Designing an antibody Fv against a DUF1987 protein

A glutamate on a helix, surrounded by other acidic side chains, marks the binding site of this target, a DUF1987 domain-containing protein from Marinoscillum sp. The structures and binding effects described here may be plausible, but all are computed and none is measured.

Target sequence: MVDFQIEATLNSPLIRLESDAGRILIQGRSTPESSIGIYFPVIEKVKKLFANVPRIDVTISLLYFNTSSSKCLFDLFKELKRLERRGAELSVHWYYEHDDEDMLETGEDYADILDLPFHFHPLIQMDNDSTPIAC

Starting Fv: VH: DVQLQESGPSLVKPSQTLSLTCSVTGDSVTSNRWSWIRKFPGNRLEYMGYVNAFGITYYNPSLKSRISITRDTSKNQYYLDLNSVTTEDTATYYCANDRNGYWGQGTLVTVSA VL: DIVLTQSPATLSVTPGNSVSLSCRASQSVEARLHWYQQKSHESPRLLIKFTSKSLSGIPSRFSGSGSGTDFTLSINSVETEDFGMYFCQQRQTRPPTFGGGTKLEIK

Folding the sequences together gives this model.
């Protein structure tokens, strides 16, 4: 069941919260004019909806985000760290284009600074805008 | 166009603090990870550390007690302080965003009595 | 720290010939191995990221290959502007580390 969702736009990500399943999804691009306007409500919802969730799986699949979004994501991860310290089992799945070293290293910085269990997943490209072939 | 330029003294006495400035143009010092890297005589490169977009730093453990990297967002600059230098700190110092291939021209700093 | 060993230390080559430069890591760096060129009195120039991804504007005669602990930079038909130092860098494990370099010089 989806408790809360913000639809993606050209400049802002899809954000989906599913507390029954323990899932948080942030996907797309994050260059909004007001990062606080998007992320603050999300952080407040996470505090309330995930307070007693025993296992939290977070998927971050951002092709790009600006500095203000980066600061808001850091605040979200601080809240997730607080939940982990209270007993939640946390996993963060960080997706990045396989040649996007900036995106990879930003995720590594968050993981190190906050001591969070990140799992890094390179996205494989066959060519520009192609769907990867599973075989 | 991202450009980086080092500035500071070319001669420092042993036991003093080496202080360098990197001026960044074409990008914000708050938008990226900015590094200091040095090249010793004999072509050995050493990654010294960085400051990230949040202002949070990483230091090479070999330098941890001696190094400080800071920034000034109003001047769009970031800084290296290396304390208690010896002649073994003689090197060409680069400011860089090495991940994206942006490097300053380098500044030779000689540590000599 | 991850040690990167570059070989040979010096390569003498006649322009028009092809060369291969080796970089070996003391432990796996997966594909996170990068190549730089540095000519006299210049800053390092990033040629290749992630083992084999050429940066925009890098001549096609430069290519990278390898994985894990064994990496190669290949220069097909060396040109006179290619002479200088070549360094590998890993960014898999902090601190990032560099190899000792290979000097490419005219024969």
């Amino acid at each position: 069941m989806v408790d809360f969702q913000i639809e993606a736009t050209l400049n802002s990500p899809l954000i989906r919260l599913e507390s029954d399943a323990g899932r948080i999804l942030i996907q797309g691009r994050s260059t909004p004019e007001s990062s606080i306007g998007i992320y603050f409500p999300v952080i407040e919802k996470v505090k309330k909806l995930f307070a007693n969730v025993p296992r939290i799986d977070v998927t971050i699949s951002l092709l790009y985000f600006n500095t203000s979004s980066s600061k808001c994501l850091f605040d979200l991860f601080k809240e997730l760290k607080r939940l982990e310290r209270r007993g939640a089992e946390l996993s963060v799945h960080w997706y990045y284009e396989h040649d996007d070293e900036d995106m990879l290293e930003t995720g590594e910085d968050y993981a190190d600074i906050l001591d969070l269990p990140f799992h890094f997943h390179p996205l494989i490209q066959m060519d520009n805008d192609s769907t990867p072939i599973a075989c | 166009d991202v450009q980086l330029q080092e500035s500071g003294p070319s001669l420092v006495k042993p036991s003093q603090t080496l202080s360098l400035t990197c001026s960044v143009t074409g990008d914000s010092v708050t938008s990226n990870r900015w590094s200091w890297i040095r090249k010793f005589p004999g072509n050995r490169l050493e990654y010294m550390g960085y400051v990230n977009a949040f202002g949070i730093t990483y230091y090479n453990p070999s330098l941890k007690s001696r190094i400080s990297i800071t920034r000034d967002t109003s001047k769009n600059q970031y800084y290296l302080d290396l304390n208690s230098v010896t002649t073994e700190d003689t090197a060409t110092y680069y400011c860089a965003n090495d991940r994206n291939g942006y490097w300053g021209q380098g500044t030779l700093v000689t540590v000599s009595a | 720290d991850i040690v990167l060993t570059q070989s040979p230390a010096t390569l003498s080559v006649t322009p028009g010939n092809s060369v291969s430069l080796s970089c070996r890591a003391s432990q796996s760096v997966e594909a996170r191995l990068h190549w730089y060129q540095q000519k006299s009195h210049e800053s390092p120039r990033l040629l290749i990221k992630f083992t084999s991804k050429s940066l925009s504007g890098i001549p096609s005669r430069f290519s990278g290959s390898g994985s894990g602990t064994d990496f190669t930079l290949s220069i097909n038909s060396v040109e006179t502007e290619d002479f200088g130092m070549y360094f590998c860098q890993q960014r898999q494990t902090r601190p990032p580390t560099f190899g000792g370099g290979t000097k490419l010089e005219i024969k």

Numbering runs sequentially along each chain, not by an antibody scheme. Binder residues carry VH or VL; all others belong to the target. The glutamate is E105, and its acidic neighbours include E101, D102, E108, D109 and D112. Each design is compared with the working design, the best so far, which is initially the starting Fv.

1. Problem: Is VH A53H, in CDR-H2, a gain or a loss for binding? Solution: Seemingly neither; the prediction is a wash. The alanine has no steady target contact, and the histidine only grazes T67. The pose shifts, bringing VH Y50 and VH I56 against D109 and VH F54 against T67, while VH R99 loses its packing with D102 and E105. These changes may cancel, and the substitution is not kept.

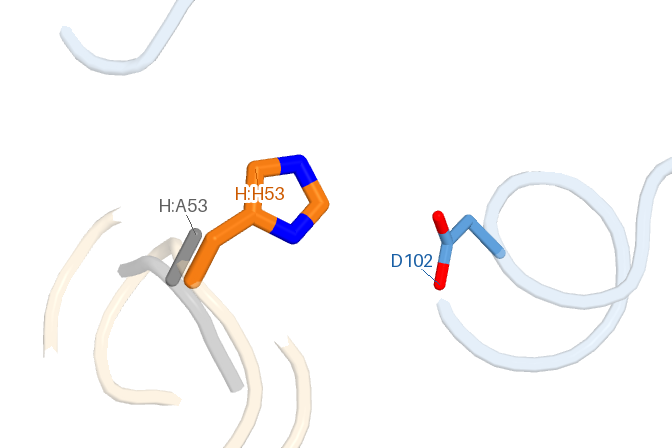
VH A53H near target D102, with the old binder laid onto the new pose, the old side chain gray, the new one orange and target residues blue. Only one of the repeated predictions is pictured each time, with dashes for its possible hydrogen bonds; only those that persist from model to model count as bonds in the text.

2. Problem: Predict the consequence of VH S31E, in CDR-H1, for target engagement. Solution: Probably no change. The serine only brushes T67, so there may be little to lose. The glutamate variant cannot be placed reliably on the target, leaving its contacts unknown, and the serine stays.

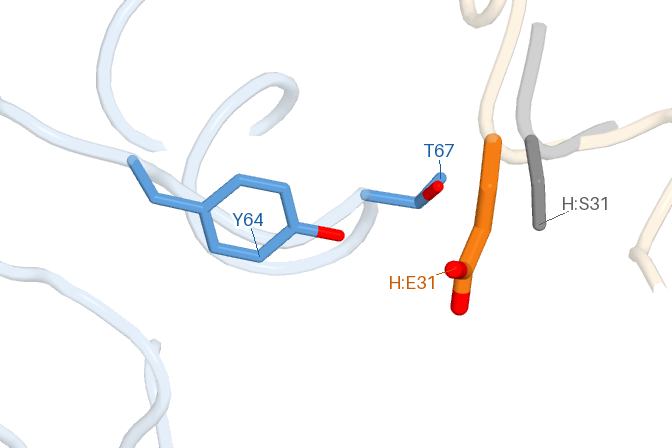
VH S31E with target Y64 and T67.

3. Problem: Does VH S31N enhance binding? Solution: No, predicted binding is about the same. The asparagine turns the serine's glancing contact with T67 into a hydrogen bond. An exposed hydrogen bond often just replaces one to water, which may be why it adds so little. The working design is unchanged.

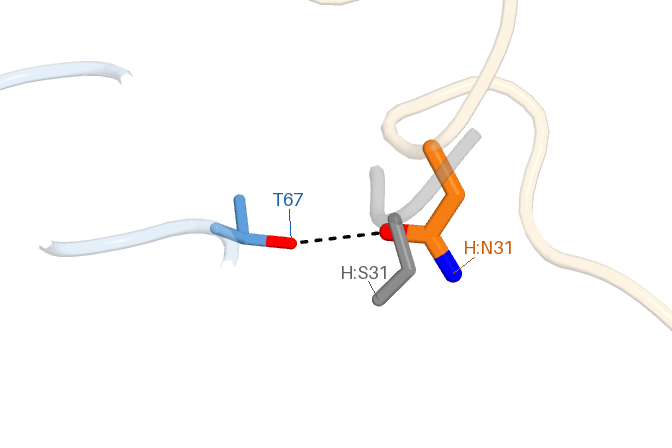
VH S31N with target T67.

4. Problem: Would VH R33G, in CDR-H1, leave the Fv binding any differently from the working design? Solution: Yes, more weakly, according to the prediction. The arginine lies against E105, hydrogen-bonds to its backbone and forms salt bridges with E105 and D109. The variant has no dependable pose, but glycine offers no side chain to these acids, which probably explains the loss. The arginine stays.

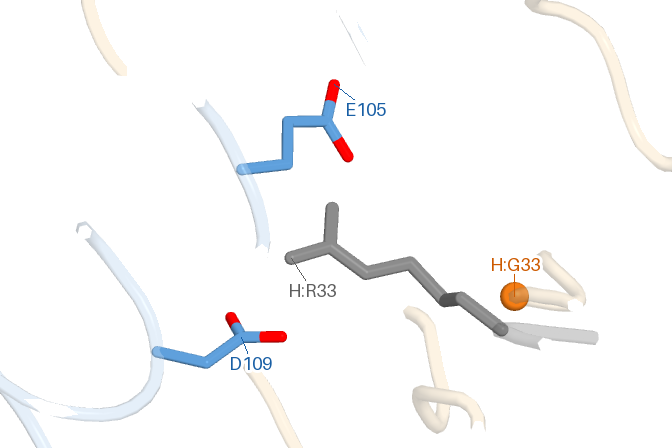
VH R33G with target E105 and D109.

5. Problem: Does the VL K53F variant, altered in CDR-L2, bind more tightly or more loosely? Solution: More loosely, as modelled. The lysine has only a marginal contact with D99, and the variant's placement is uncertain, so contacts explain little. A positive charge may suit this acidic loop better than an aromatic ring does. The substitution is dropped.

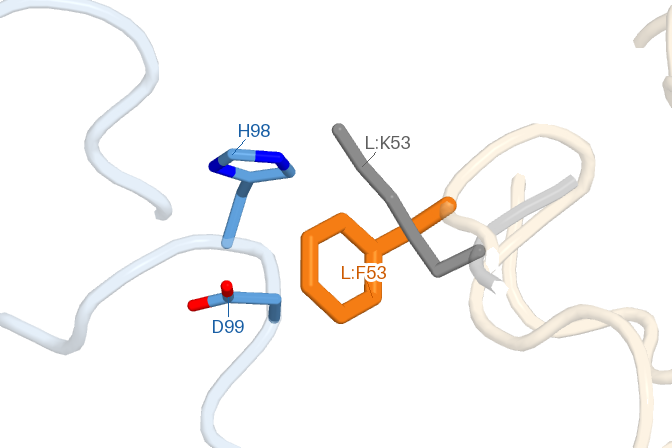
VL K53F with target H98 and D99.

6. Problem: Is VH R33Y/N52Y with VL R32K/K53T a gain or a loss? Solution: A predicted loss. Beforehand, VH R33 pairs with E105 and D109, while VL R32, in CDR-L1, rests on L104 and pairs with E108. VH N52 skims D109 and I113, and VL K53 skims D99. No reliable pose emerges afterwards. Losing positive charge while adding bulky rings could be responsible, but no single substitution can be blamed, and none is kept.

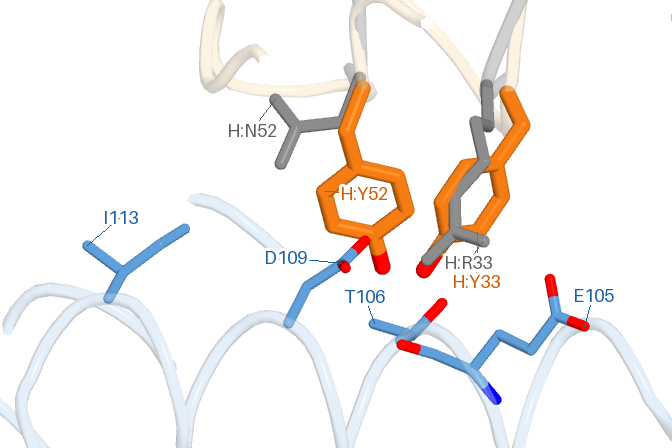
VH R33Y/N52Y with target E105, T106, D109 and I113, the variant laid onto the earlier design's pose.

7. Problem: Predict how VL R91M, in CDR-L3, affects engagement. Solution: Probably weaker engagement. The arginine forms salt bridges with E101 and E105. Methionine is also long and flexible but has no charge, and its variant cannot be docked with confidence. Charge seems to matter more than reach here, and the arginine is retained.

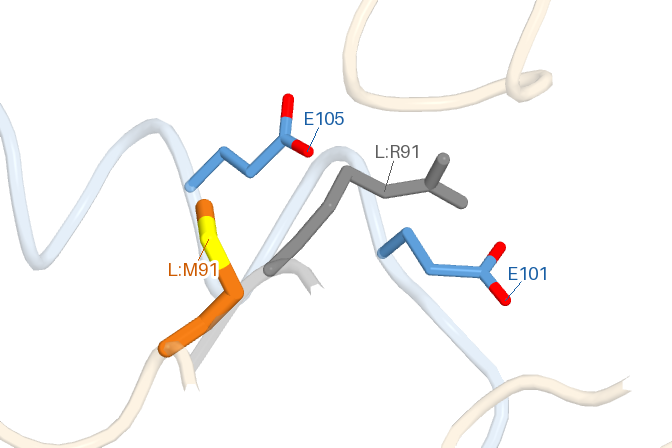
VL R91M with target E101 and E105.

8. Problem: Does VH R33N enhance binding? Solution: Yes, the predicted enhancement is large. The asparagine gives up the arginine's salt bridges to E105 and D109 but hydrogen-bonds to E105. Elsewhere, VH Y50 settles against D109, VL R32 hydrogen-bonds to the H98 backbone, and VL R94 gains a salt bridge with E108. Unlike glycine, asparagine retains a polar link to E105, and its small size may let neighbouring residues fit better. This becomes the working design.

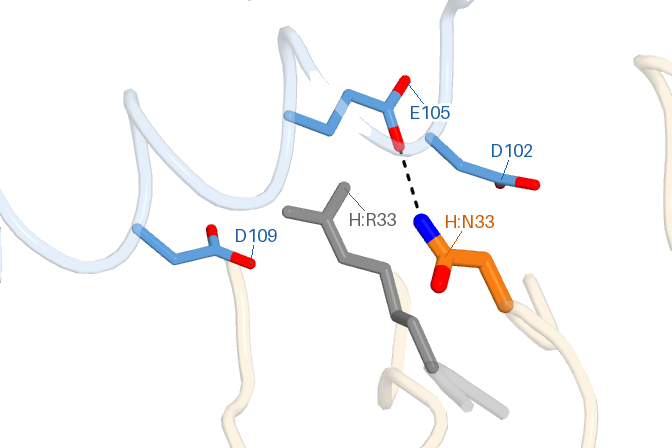
VH R33N with target D102, E105 and D109.

9. Problem: Would VL R94L, in CDR-L3, change how the Fv binds? Solution: Yes, it is expected to bind far more weakly. The arginine lies along E108, hydrogen-bonds to its backbone and forms salt bridges with E108, D109 and D112. Leucine's side chain can supply neither charge nor hydrogen bonds, the likely reason for the loss, although the variant's pose is unresolved. The arginine stays.

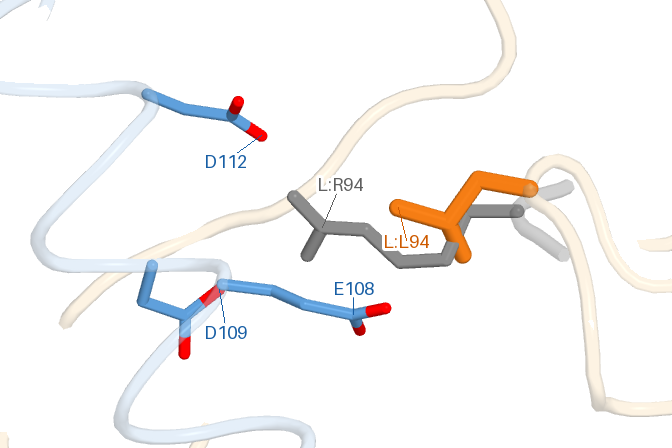
VL R94L with target E108, D109 and D112, the variant laid onto the earlier design's pose.

10. Problem: Does VH Y50G/F54Y with VL R91S/R94Y bind more tightly or more loosely? Solution: Far more loosely, by prediction. In the working design, VH Y50 presses on E105 and D109 and hydrogen-bonds to D109, while VH F54 sits against F65, T67 and S70. VL R91 and VL R94 pair with acids from E101 to D112. The variant has no trustworthy pose. Removing both arginines is a plausible cause, given designs 7 and 9, but the VH effects cannot be separated out. All four substitutions are discarded.

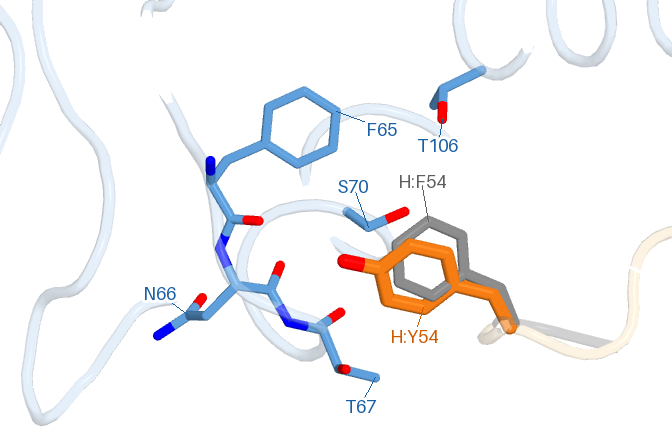
VH F54Y with target F65, N66, T67, S70 and T106, the variant laid onto the earlier design's pose.

11. Problem: Is VH R99I, in CDR-H3, a gain or a loss? Solution: Seemingly a large loss in computed binding. The arginine nestles among E101, D102 and E105, hydrogen-bonding to the E101 backbone and forming salt bridges with the other two. The variant cannot be positioned with confidence, but a branched hydrocarbon would presumably leave these acids without a partner. The arginine is kept.

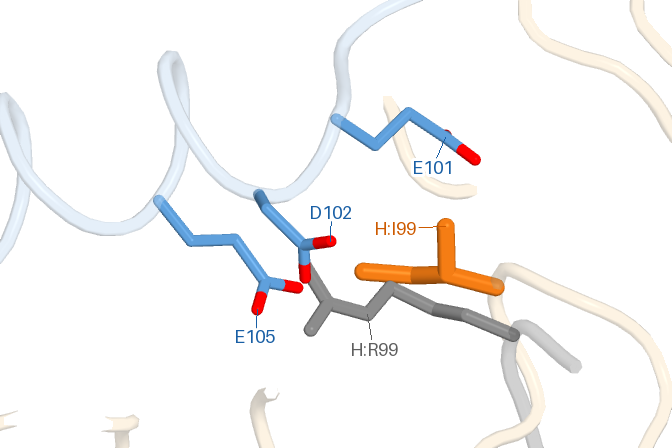
VH R99I with target E101, D102 and E105.

12. Problem: Predict the consequence of VH N33R/A53H/I56S with VL R32Q. Solution: Probably much stronger engagement. The pose shifts, and the restored VH R33 replaces the asparagine's hydrogen bond with packing and a backbone bond at E105, plus salt bridges to E105, E108 and D109. VH H53, like the alanine, has no steady contact. VH S56 only grazes I113, where the isoleucine leaned on D109 and I113. VL Q32 gives up the arginine's salt bridge with E101, keeps the bond to the H98 backbone and fits against H98 and P122. Elsewhere, VH R99 and framework residue VL K49 pair with E101, and VL E30 meets P122, while VH Y50 lets go of D109 and VH F54 of S70. The best residue at VH 33 apparently depends on its surroundings. No substitution earns the credit alone, and all four enter the working design.

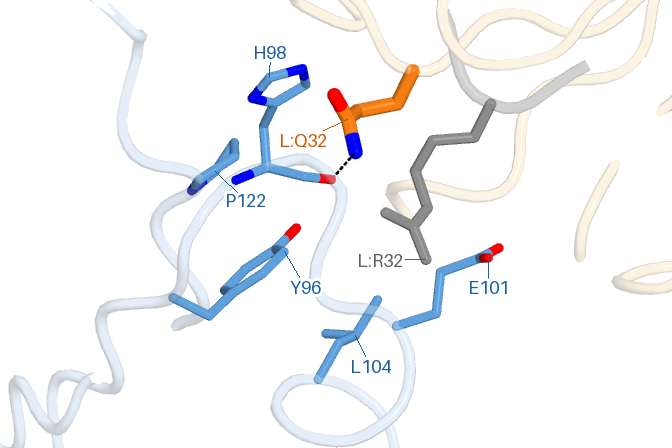
VL R32Q with target Y96, H98, E101, L104 and P122.

13. Problem: Does VH R33Y enhance binding? Solution: No, it greatly reduces predicted binding. The arginine's links to E105, E108 and D109 are at stake, and the tyrosine variant has no reliable pose. A rigid, uncharged ring may fit among these acids less well than either flexible arginine or compact asparagine. The working design stands.

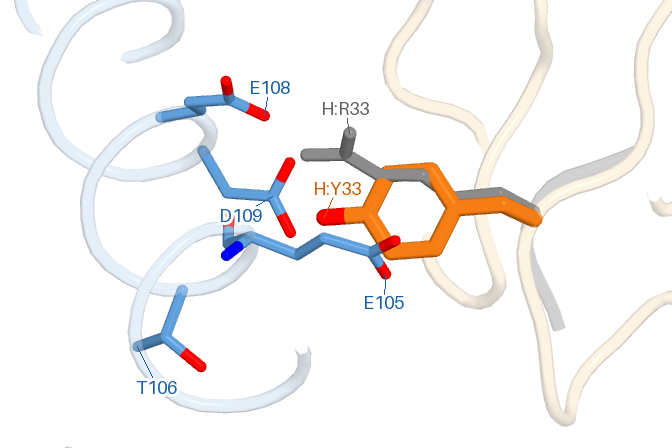
VH R33Y with target E105, T106, E108 and D109, the variant laid onto the earlier design's pose.

14. Problem: Would VH N100G, in CDR-H3, leave the Fv binding any differently? Solution: Yes, more strongly in the model. Neither residue has a steady target contact here. VL K53 gains a salt bridge with D99, but VH R33 loses its bridge to E105, and VH R99 loses its bridge to E101 and its packing with E105. VH D98 also comes close to the like-charged E105. The contacts do not account for the gain, though glycine may ease the loop's backbone. The substitution is carried forward.

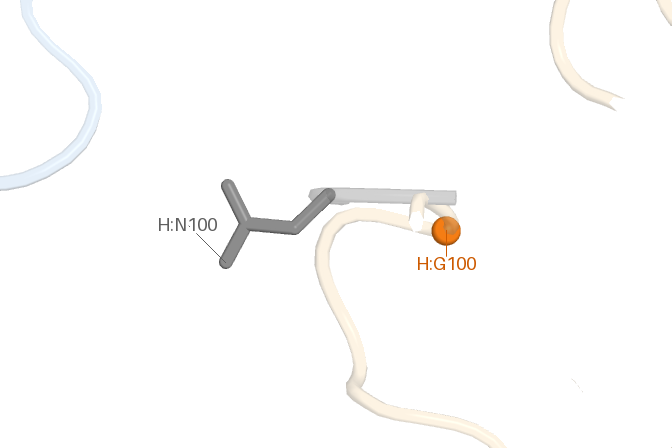
VH N100G, with the old binder laid onto the new pose and no target residue close enough to draw.

15. Problem: Does the VL E30Y variant, altered in CDR-L1, bind more tightly or more loosely? Solution: More loosely, in the prediction. Glutamate and tyrosine both rest against P122, so the contacts leave the difference unexplained. The glutamate stays.

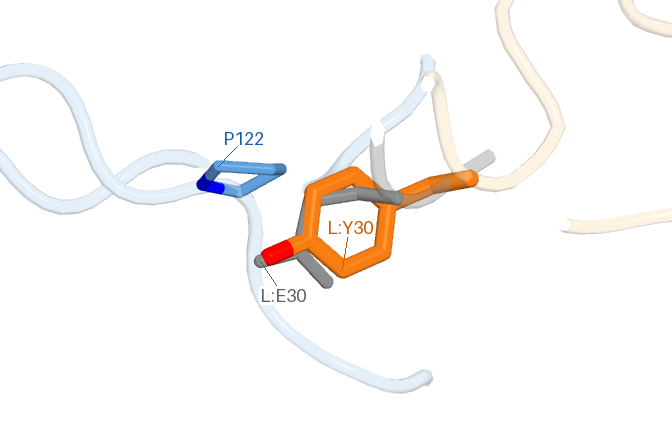
VL E30Y with target P122.

Design 14 is the best overall, with a confidently modelled interface and far better predicted binding than the start. It differs from the starting Fv by VH A53H/I56S/N100G and VL R32Q.

Final Fv: VH: DVQLQESGPSLVKPSQTLSLTCSVTGDSVTSNRWSWIRKFPGNRLEYMGYVNHFGSTYYNPSLKSRISITRDTSKNQYYLDLNSVTTEDTATYYCANDRGGYWGQGTLVTVSA VL: DIVLTQSPATLSVTPGNSVSLSCRASQSVEAQLHWYQQKSHESPRLLIKFTSKSLSGIPSRFSGSGSGTDFTLSINSVETEDFGMYFCQQRQTRPPTFGGGTKLEIK

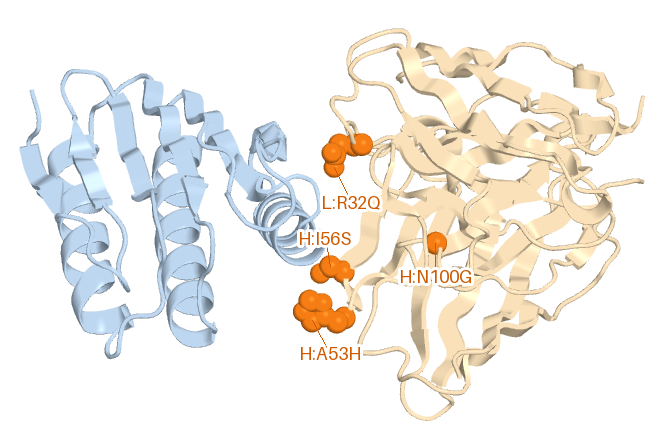
The whole final complex, with the target pale blue, the binder pale orange and side chains that differ from the start as orange spheres.

The predictions favor positive side chains facing the target's acidic helix: VH R33 at E105, E108 and D109, VH R99 at E101, D102 and E105, and VL R94 at E108 and D112. Asparagine also serves at VH 33 in an earlier setting. VL R91 is worth keeping on the evidence of design 7, although it has no steady contact in the final model. Lysines at VL 49 and VL 53 pair with E101 and D99.

Around this charged centre, the final model uses neutral polar groups, with VH N52 bonding to D109 and VL Q32 and VL Q92 to the backbones of H98 and F120. VH F54 covers I113, VL F50 lies against H98, D99 and E101, and VL E30 and VL A31 meet P122 and I124. Glycine is favored at VH 100.

The predictions argue against glycine or tyrosine at VH 33, hydrophobic replacements for VH R99, VL R91, VL R94 or VL K53, and tyrosine at VL 30. Simply adding positive charge is not the lesson, since both large predicted gains include replacing an arginine with a neutral amide.